The target is a PucR family transcriptional regulator from Actinomycetes, possibly a single domain of it.

Target sequence: MIDTSALHSAGTGPPVPAESSVEVDRIRRRFTELSVRAAEEAAGLVRRLLDELAEQLAQPSVPDLGAAVIPDQLAVLVFDIYAAGGGSDLTERLTALRRSLP

Starting nanobody, numbered sequentially along the chain: QVQLVESGGGSAQPGGSLRLSCAVSGSGFDIIALGWFRQAPGKQRELVARIYSAGGAKNYADSVKGRFTISRDNGWNTVYLQSNSLKPEDSAVYYCNVFIEGRSDGSLVQYWGQGTQVTVSS

Modelled complex:
């Protein structure tokens, strides 16, 4: 279980490292470029990572509301991982995911 | 800049109810997700409930499903946690958590409240 106690007081949480942030932005941008069918396929691929991150965070699976919300859900969980002090190979996983998208 | 104002914490008897609220103020952003985490002494902070702006989907920790309800007011950027059937194990500091996107630059930022204590007598 990732220790989420690293966050303490009011204010902004810890930043996401630049390399992970870039990959999240690239994935979010890719979804805006895809056809509806391609976005549904991409959503399935991203959901695999979402499920892994949720399990790592000891959180319930993220709700499935279709491809349009997937990029926001990914961004949220990536931030949660870094806020919990995790993320040691998250950039590599994000890069692999991005490269697998249609 | 973004500010969070939490309220509604306090003491309850087992089986009682409390309603937590968190008002998000500021401009120039869209809210992506709003939620609540909690942390009891000696325990790790855990997600209690989260609502996503797109689609309105709600996610709850298994330990609170059926007892807690997260909701958001239209247009006021306030999230609520209606906490019913309270148990002593619900005692914790509850933290509002907000995820935003800046409209001008697309930047993503996560904000945390100061925390509000909920105490359910044993």

All structures and binding effects below are computed rather than measured.

## Round 1

The Ala57Val + Phe99Gly variant is predicted to bind far worse and is dropped. In the incumbent, here the starting design, CDR2 Ala57 rests against target Pro63 and Leu65, while CDR3 Phe99 covers target Val76 and Phe79. The variant cannot be placed reliably, though losing the ring plausibly leaves that hydrophobic patch exposed.

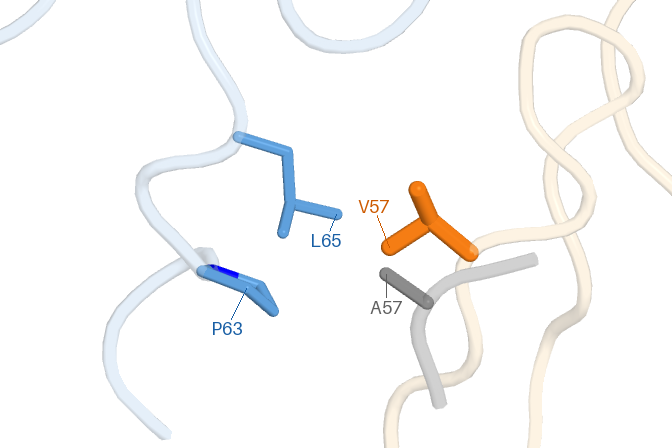
Ala57Val near target Pro63 and Leu65, with the old side chain gray, the new one orange and target residues blue. In every panel, a dashed line is a polar contact in that particular model; the text counts only contacts that most of the models share.

## Round 2

If we introduce Asn59Arg + Leu108Phe, the prediction is much looser binding. CDR2 Asn59 hydrogen-bonds to the backbone of target Pro60 and Ser61, and CDR3 Leu108 lies against target Arg28 and Phe79. Both replacements are bulkier and may not fit, but no dependable complex emerges.

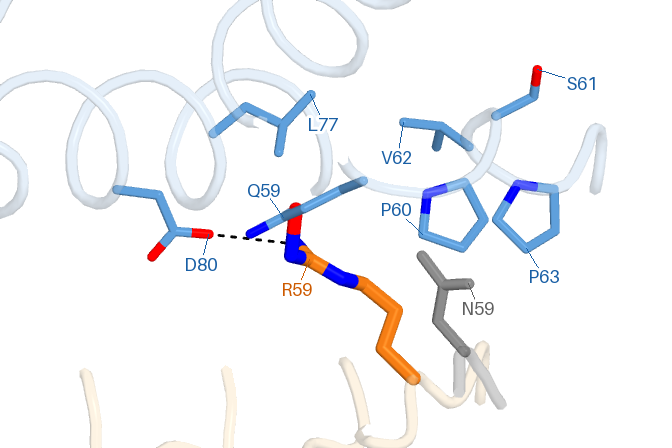
Asn59Arg beside target Pro60, Ser61 and Pro63.

## Round 3

Should the binder carry Ile32His + Ala33Leu + Ala57Asp, its predicted affinity falls sharply. CDR1 Ile32 contacts target Asp72, and Ala33 grazes target Val76. The variant's placement is uncertain; one possible cost is putting a charge at position 57, beside nonpolar target Pro63 and Leu65.

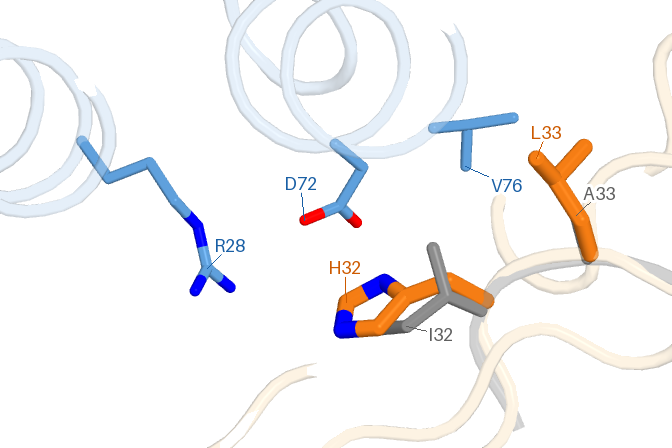
Ile32His + Ala33Leu, overlaid on the earlier pose, near target Arg28, Asp72 and Val76.

## Round 4

The Arg50Ile + Ala54Tyr variant is predicted to bind worse and is set aside. In CDR2, Ile50 loses arginine's contact with target Val76 and salt bridge to target Asp80. Tyr54 trades target Val69 for Ala68 and a backbone hydrogen bond to Asp72. The binder shifts, and its new contacts apparently fail to offset the losses.

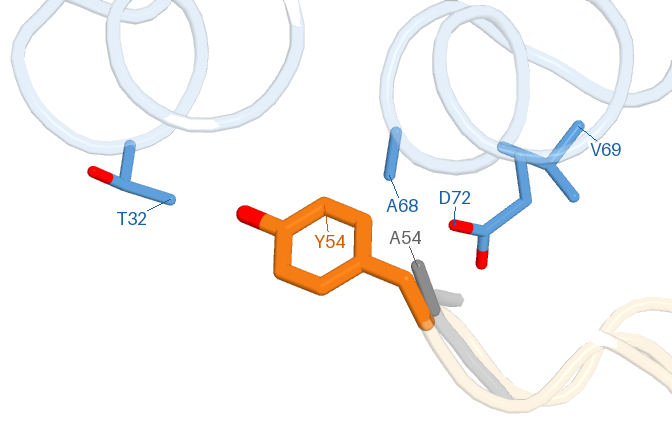
Ala54Tyr near target Ala68, Val69 and Asp72, with the old binder overlaid on the new pose.

## Round 5

With Arg50Tyr + Leu108Ala, we expect much looser binding. Tyrosine cannot form the binder's salt bridge to target Asp80, and alanine offers little surface to target Arg28 and Phe79. Either could matter, as no reliable binding mode is found.

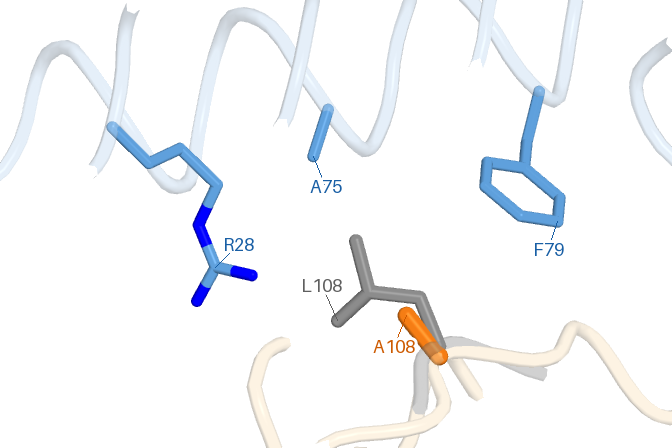
Leu108Ala, overlaid on the earlier pose, near target Arg28, Ala75 and Phe79.

## Round 6

Should the binder carry Ile32Leu + Phe99Ser + Tyr111Arg, its computed affinity drops steeply. Leu32 moves from target Asp72 to Phe79, Ser99 keeps target Phe79 but loses Val76, and CDR3 Arg111 gives up target Thr12 and only brushes Gly11. Binder Glu101 also approaches the like-charged target Asp25. Thinner hydrophobic coverage and repulsion may both contribute.

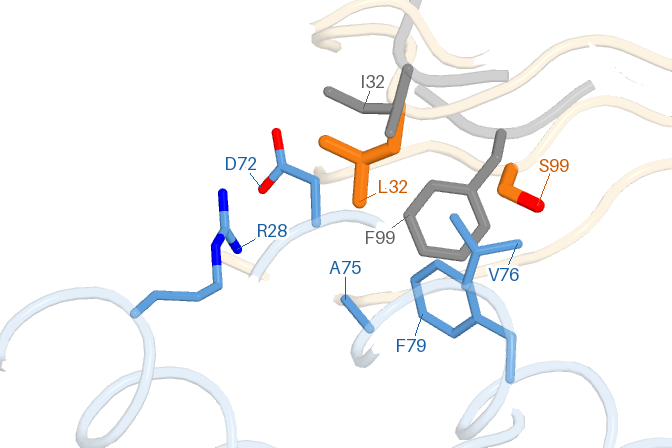
Ile32Leu + Phe99Ser near target Asp72, Val76 and Phe79.

## Round 7

The Arg50Met + Leu108Glu variant is predicted to bind far worse. Methionine removes the charge paired with target Asp80. Glutamate could in principle pair with target Arg28, but it also replaces leucine's nonpolar surface beside target Phe79. The resulting complex is too uncertain to interpret.

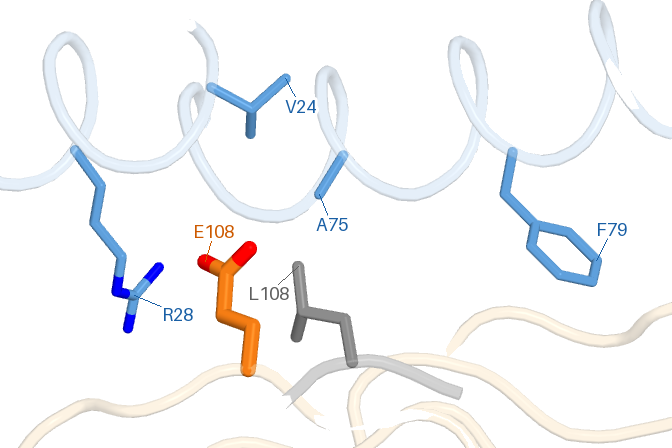
Leu108Glu near target Val24, Arg28, Ala75 and Phe79.

## Round 8

If we introduce Phe99Val + Glu101Pro + Tyr111Phe, modelled binding becomes much looser, with no settled orientation. Proline removes Glu101's salt bridge to target Arg28 and may distort CDR3. Valine shortens the reach toward target Val76 and Phe79, while Phe111 retains the kind of ring that meets target Thr12.

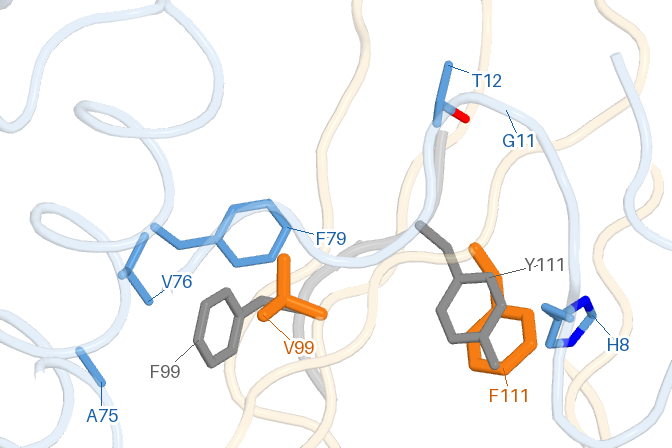
Phe99Val + Tyr111Phe near target Thr12, Val76 and Phe79.

## Round 9

Should the binder carry Ile32Arg + Ala57Ile + Leu108Glu, its predicted affinity falls a long way. Charges replace nonpolar contacts with target Asp72 and Phe79, and no trustworthy arrangement results. Position 57 is again enlarged, so crowding against target Pro63 and Leu65 is possible but unproven.

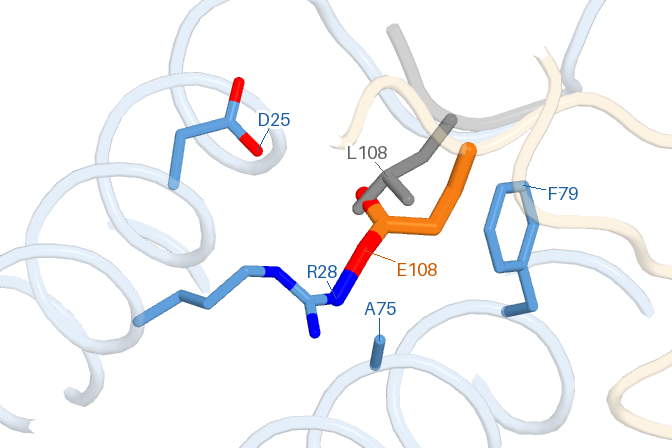
Leu108Glu near target Asp25, Arg28, Ala75 and Phe79.

## Round 10

The Phe99Tyr + Leu108Ala variant is dropped, with far worse predicted binding. Tyr99 keeps target Val76 and Phe79 and adds a hydrogen bond to Asp80, but Ala108 loses target Arg28 and scarcely reaches Phe79. The binder shifts away from target Pro60 and Ser61. The added bond apparently cannot compensate.

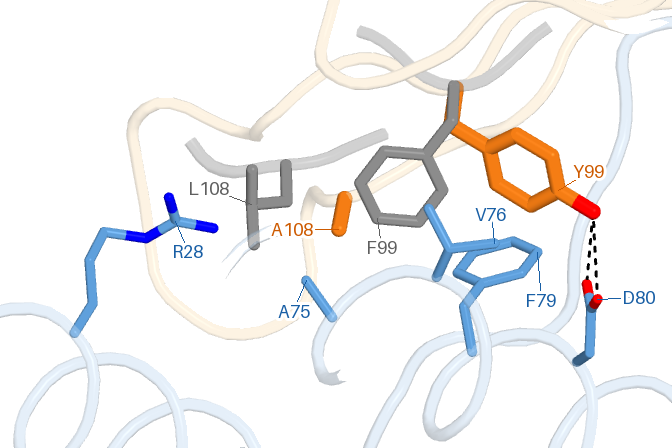
Phe99Tyr + Leu108Ala near target Arg28, Val76, Phe79 and Asp80.

## Round 11

With Ile32Thr + Asn59Thr + Leu108Arg, the prediction is much looser binding. Thr32 still meets target Asp72, but Thr59 loses asparagine's hydrogen bonds. Arg108 leaves target Phe79 to bond with Ser21 and Asp25, close to the target's like-charged Arg28. The binder moves, and these polar gains seem a poor exchange for leucine's packing.

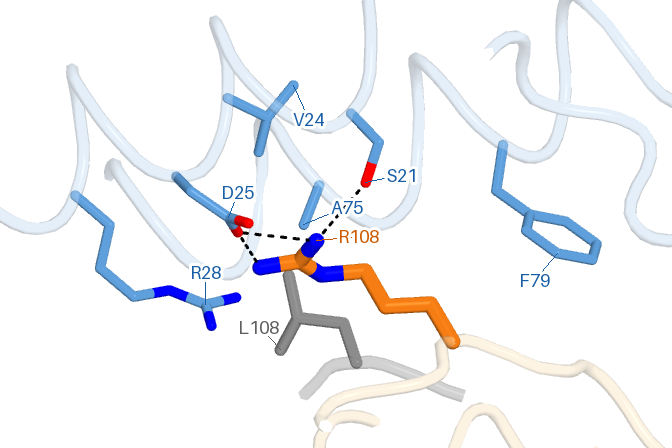
Leu108Arg among target Ser21, Asp25, Arg28 and Phe79.

## Round 12

Should the binder carry Ile32Leu + Tyr52Ile + Gly106Ala, its expected affinity falls sharply. CDR2 Tyr52 spans target Pro63, Gln73 and Val76, whereas CDR3 Gly106 only skims target Arg28. Losing the broad ring is a plausible cause, although the variant has no credible docking.

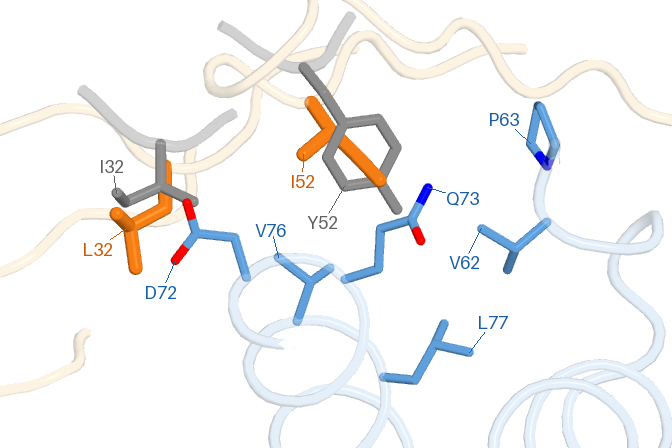
Tyr52Ile + Ile32Leu near target Pro63, Asp72, Gln73 and Val76.

## Round 13

The Arg50Ser + Glu101Leu + Tyr111Ser variant is predicted to bind far worse. It removes the charges paired with target Asp80 and Arg28, along with the ring against target Thr12. No reliable complex remains to show which loss matters most.

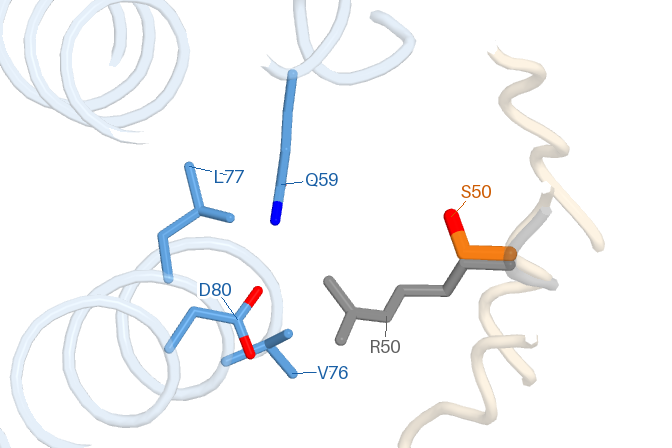
Arg50Ser, overlaid on the earlier pose, near target Gln59, Val76 and Asp80.

## Round 14

If we introduce Ile32Val + Phe99Leu + Gln110Lys, predicted binding is much tighter, and this variant becomes the incumbent. Val32 keeps target Asp72, and Leu99 adds target Ala75 to Val76 and Phe79. CDR3 Lys110 gives up a backbone hydrogen bond to target Gly13, stays against Phe79 and takes over the Asp80 salt bridge from binder Arg50.

The binder resettles, bringing its Tyr52 against target Leu65, Val69 and Asp72. Lysine's nonpolar stem and charged tip seem well suited to adjacent aromatic and acidic residues, but no mutation can be credited alone.

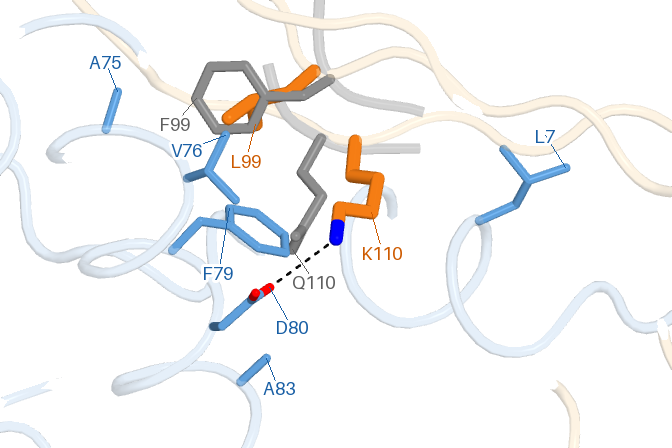
Gln110Lys + Phe99Leu near target Ala75, Val76, Phe79 and Asp80.

## Round 15

Should the binder carry Gly106Arg + Leu108Ile, its predicted affinity falls far below the new incumbent's. Leu108 now nestles against target Val16, Val24 and Ala75, while Gly106 hardly reaches target Ser21 and Asp25. Isoleucine's different branching or arginine's bulk could spoil this fit, but the variant's placement is unresolved.

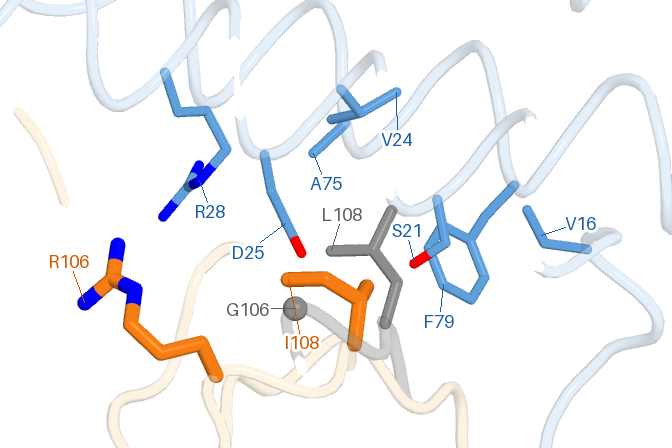
Leu108Ile + Gly106Arg near target Val16, Ser21, Val24, Asp25 and Ala75.

## Round 16

The Gly55Leu + Gly106Ser variant is predicted to bind better and becomes the incumbent. In CDR2, position 55 goes from no lasting contact to lying against target Ala68 and Val69. Ser106 hydrogen-bonds to target Asp25 and, through a backbone bond, to Ser21. Binder Glu101 loses some packing against target Arg28 but keeps the salt bridge. Both mutations plausibly help by matching nearby chemistry, one nonpolar and one polar.

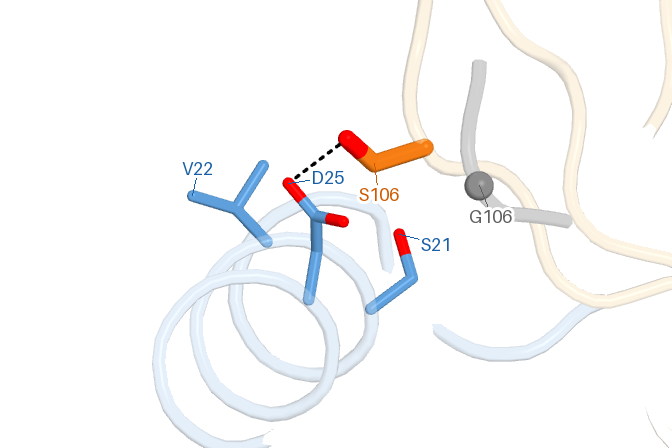
Gly106Ser beside target Ser21, Val22 and Asp25.

## Round 17

If we introduce Tyr52Ser + Glu101Gln + Ser106Tyr, we expect much looser binding. Ser52 retains only faint contact with target Val69 and Asp72, losing Leu65 and Gln73. Gln101 relieves repulsion from target Asp25 but reduces the Arg28 salt bridge to a hydrogen bond. Tyr106 leans on target Val22 and Asp25 without serine's hydrogen bonds. These losses appear to outweigh new polar contacts from binder Asp30 and Ser53.

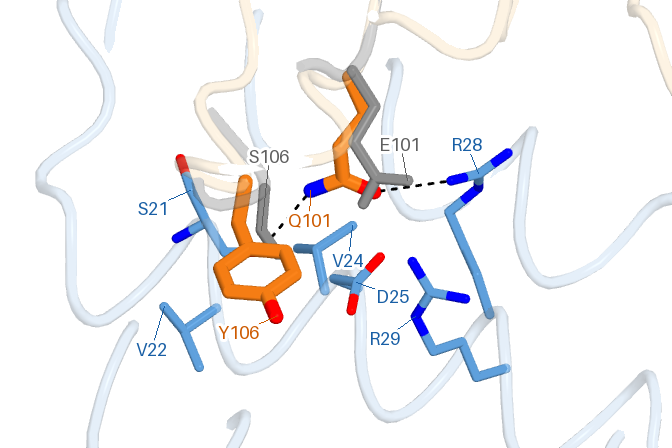
Glu101Gln + Ser106Tyr near target Ser21, Val22, Asp25 and Arg28.

## Round 18

Should the binder carry Val32Ile + Ser107Gln, its predicted affinity holds about steady, so the incumbent stays. Ile32 adds target Arg28 and Ala75 to Asp72. CDR3 position 107, previously just grazing target Ser21, now meets Pro14 and hydrogen-bonds to the Val16 backbone. The contacts do not explain why these additions bring no clear benefit.

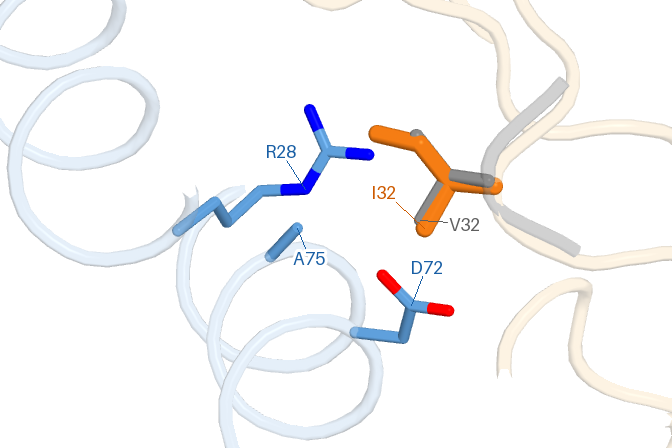
Val32Ile near target Arg28, Asp72 and Ala75.

## Round 19

The Val32Ile + Ala54Ser variant brings no clear predicted gain or loss and is not carried forward. Ile32 again broadens its contacts. Ser54 keeps alanine's interactions with target Val69 and Asp72, adding hydrogen bonds to Asp72 and the Ala68 backbone. These may merely replace bonds to water.

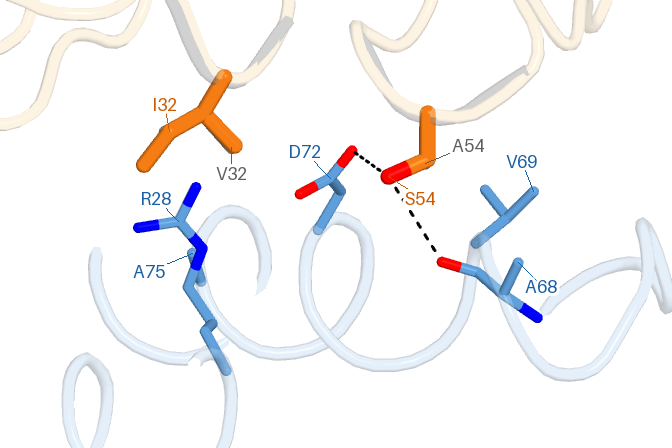
Ala54Ser + Val32Ile near target Arg28, Ala68, Val69, Asp72 and Ala75.

## What the target favors

The best design comes from round 16 and carries Ile32Val + Gly55Leu + Phe99Leu + Gly106Ser + Gln110Lys. Its interface is modelled with confidence, and it is predicted to bind far better than the starting design.

Final sequence: QVQLVESGGGSAQPGGSLRLSCAVSGSGFDIVALGWFRQAPGKQRELVARIYSALGAKNYADSVKGRFTISRDNGWNTVYLQSNSLKPEDSAVYYCNVLIEGRSDSSLVKYWGQGTQVTVSS

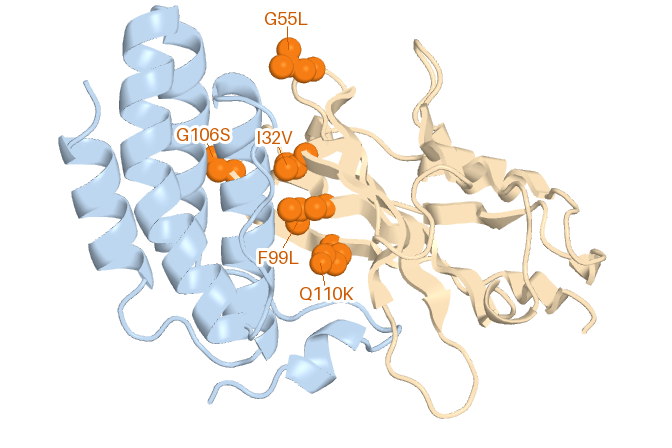
The final complex, with the target pale blue, the binder pale orange and side chains that differ from the start as orange spheres.

The predictions favor nonpolar coverage of the target's helices. Binder Leu99 covers target Ala75, Val76 and Phe79, and binder Leu108 fits against target Val16, Val24 and Ala75. In CDR2, Tyr52, Leu55 and a small Ala57 together cover target Leu65, Ala68 and Val69. Around these patches, the favored polar pairings are binder Lys110 with target Asp80, binder Glu101 with target Arg28, and binder Ser106 with target Ser21 and Asp25. Binder position 32 appears to accept valine or isoleucine, and position 54 alanine or serine.

On the binder, the predictions discourage replacing Leu108, Tyr52 or Glu101, enlarging Ala57, and using very small residues at 99 or bulky ones at 106. Variants replacing Arg50 also fare worse, although its salt bridge is absent from the best design. Because every mutation is tested alongside others, these preferences remain inferences, and extra contacts alone do not ensure tighter predicted binding.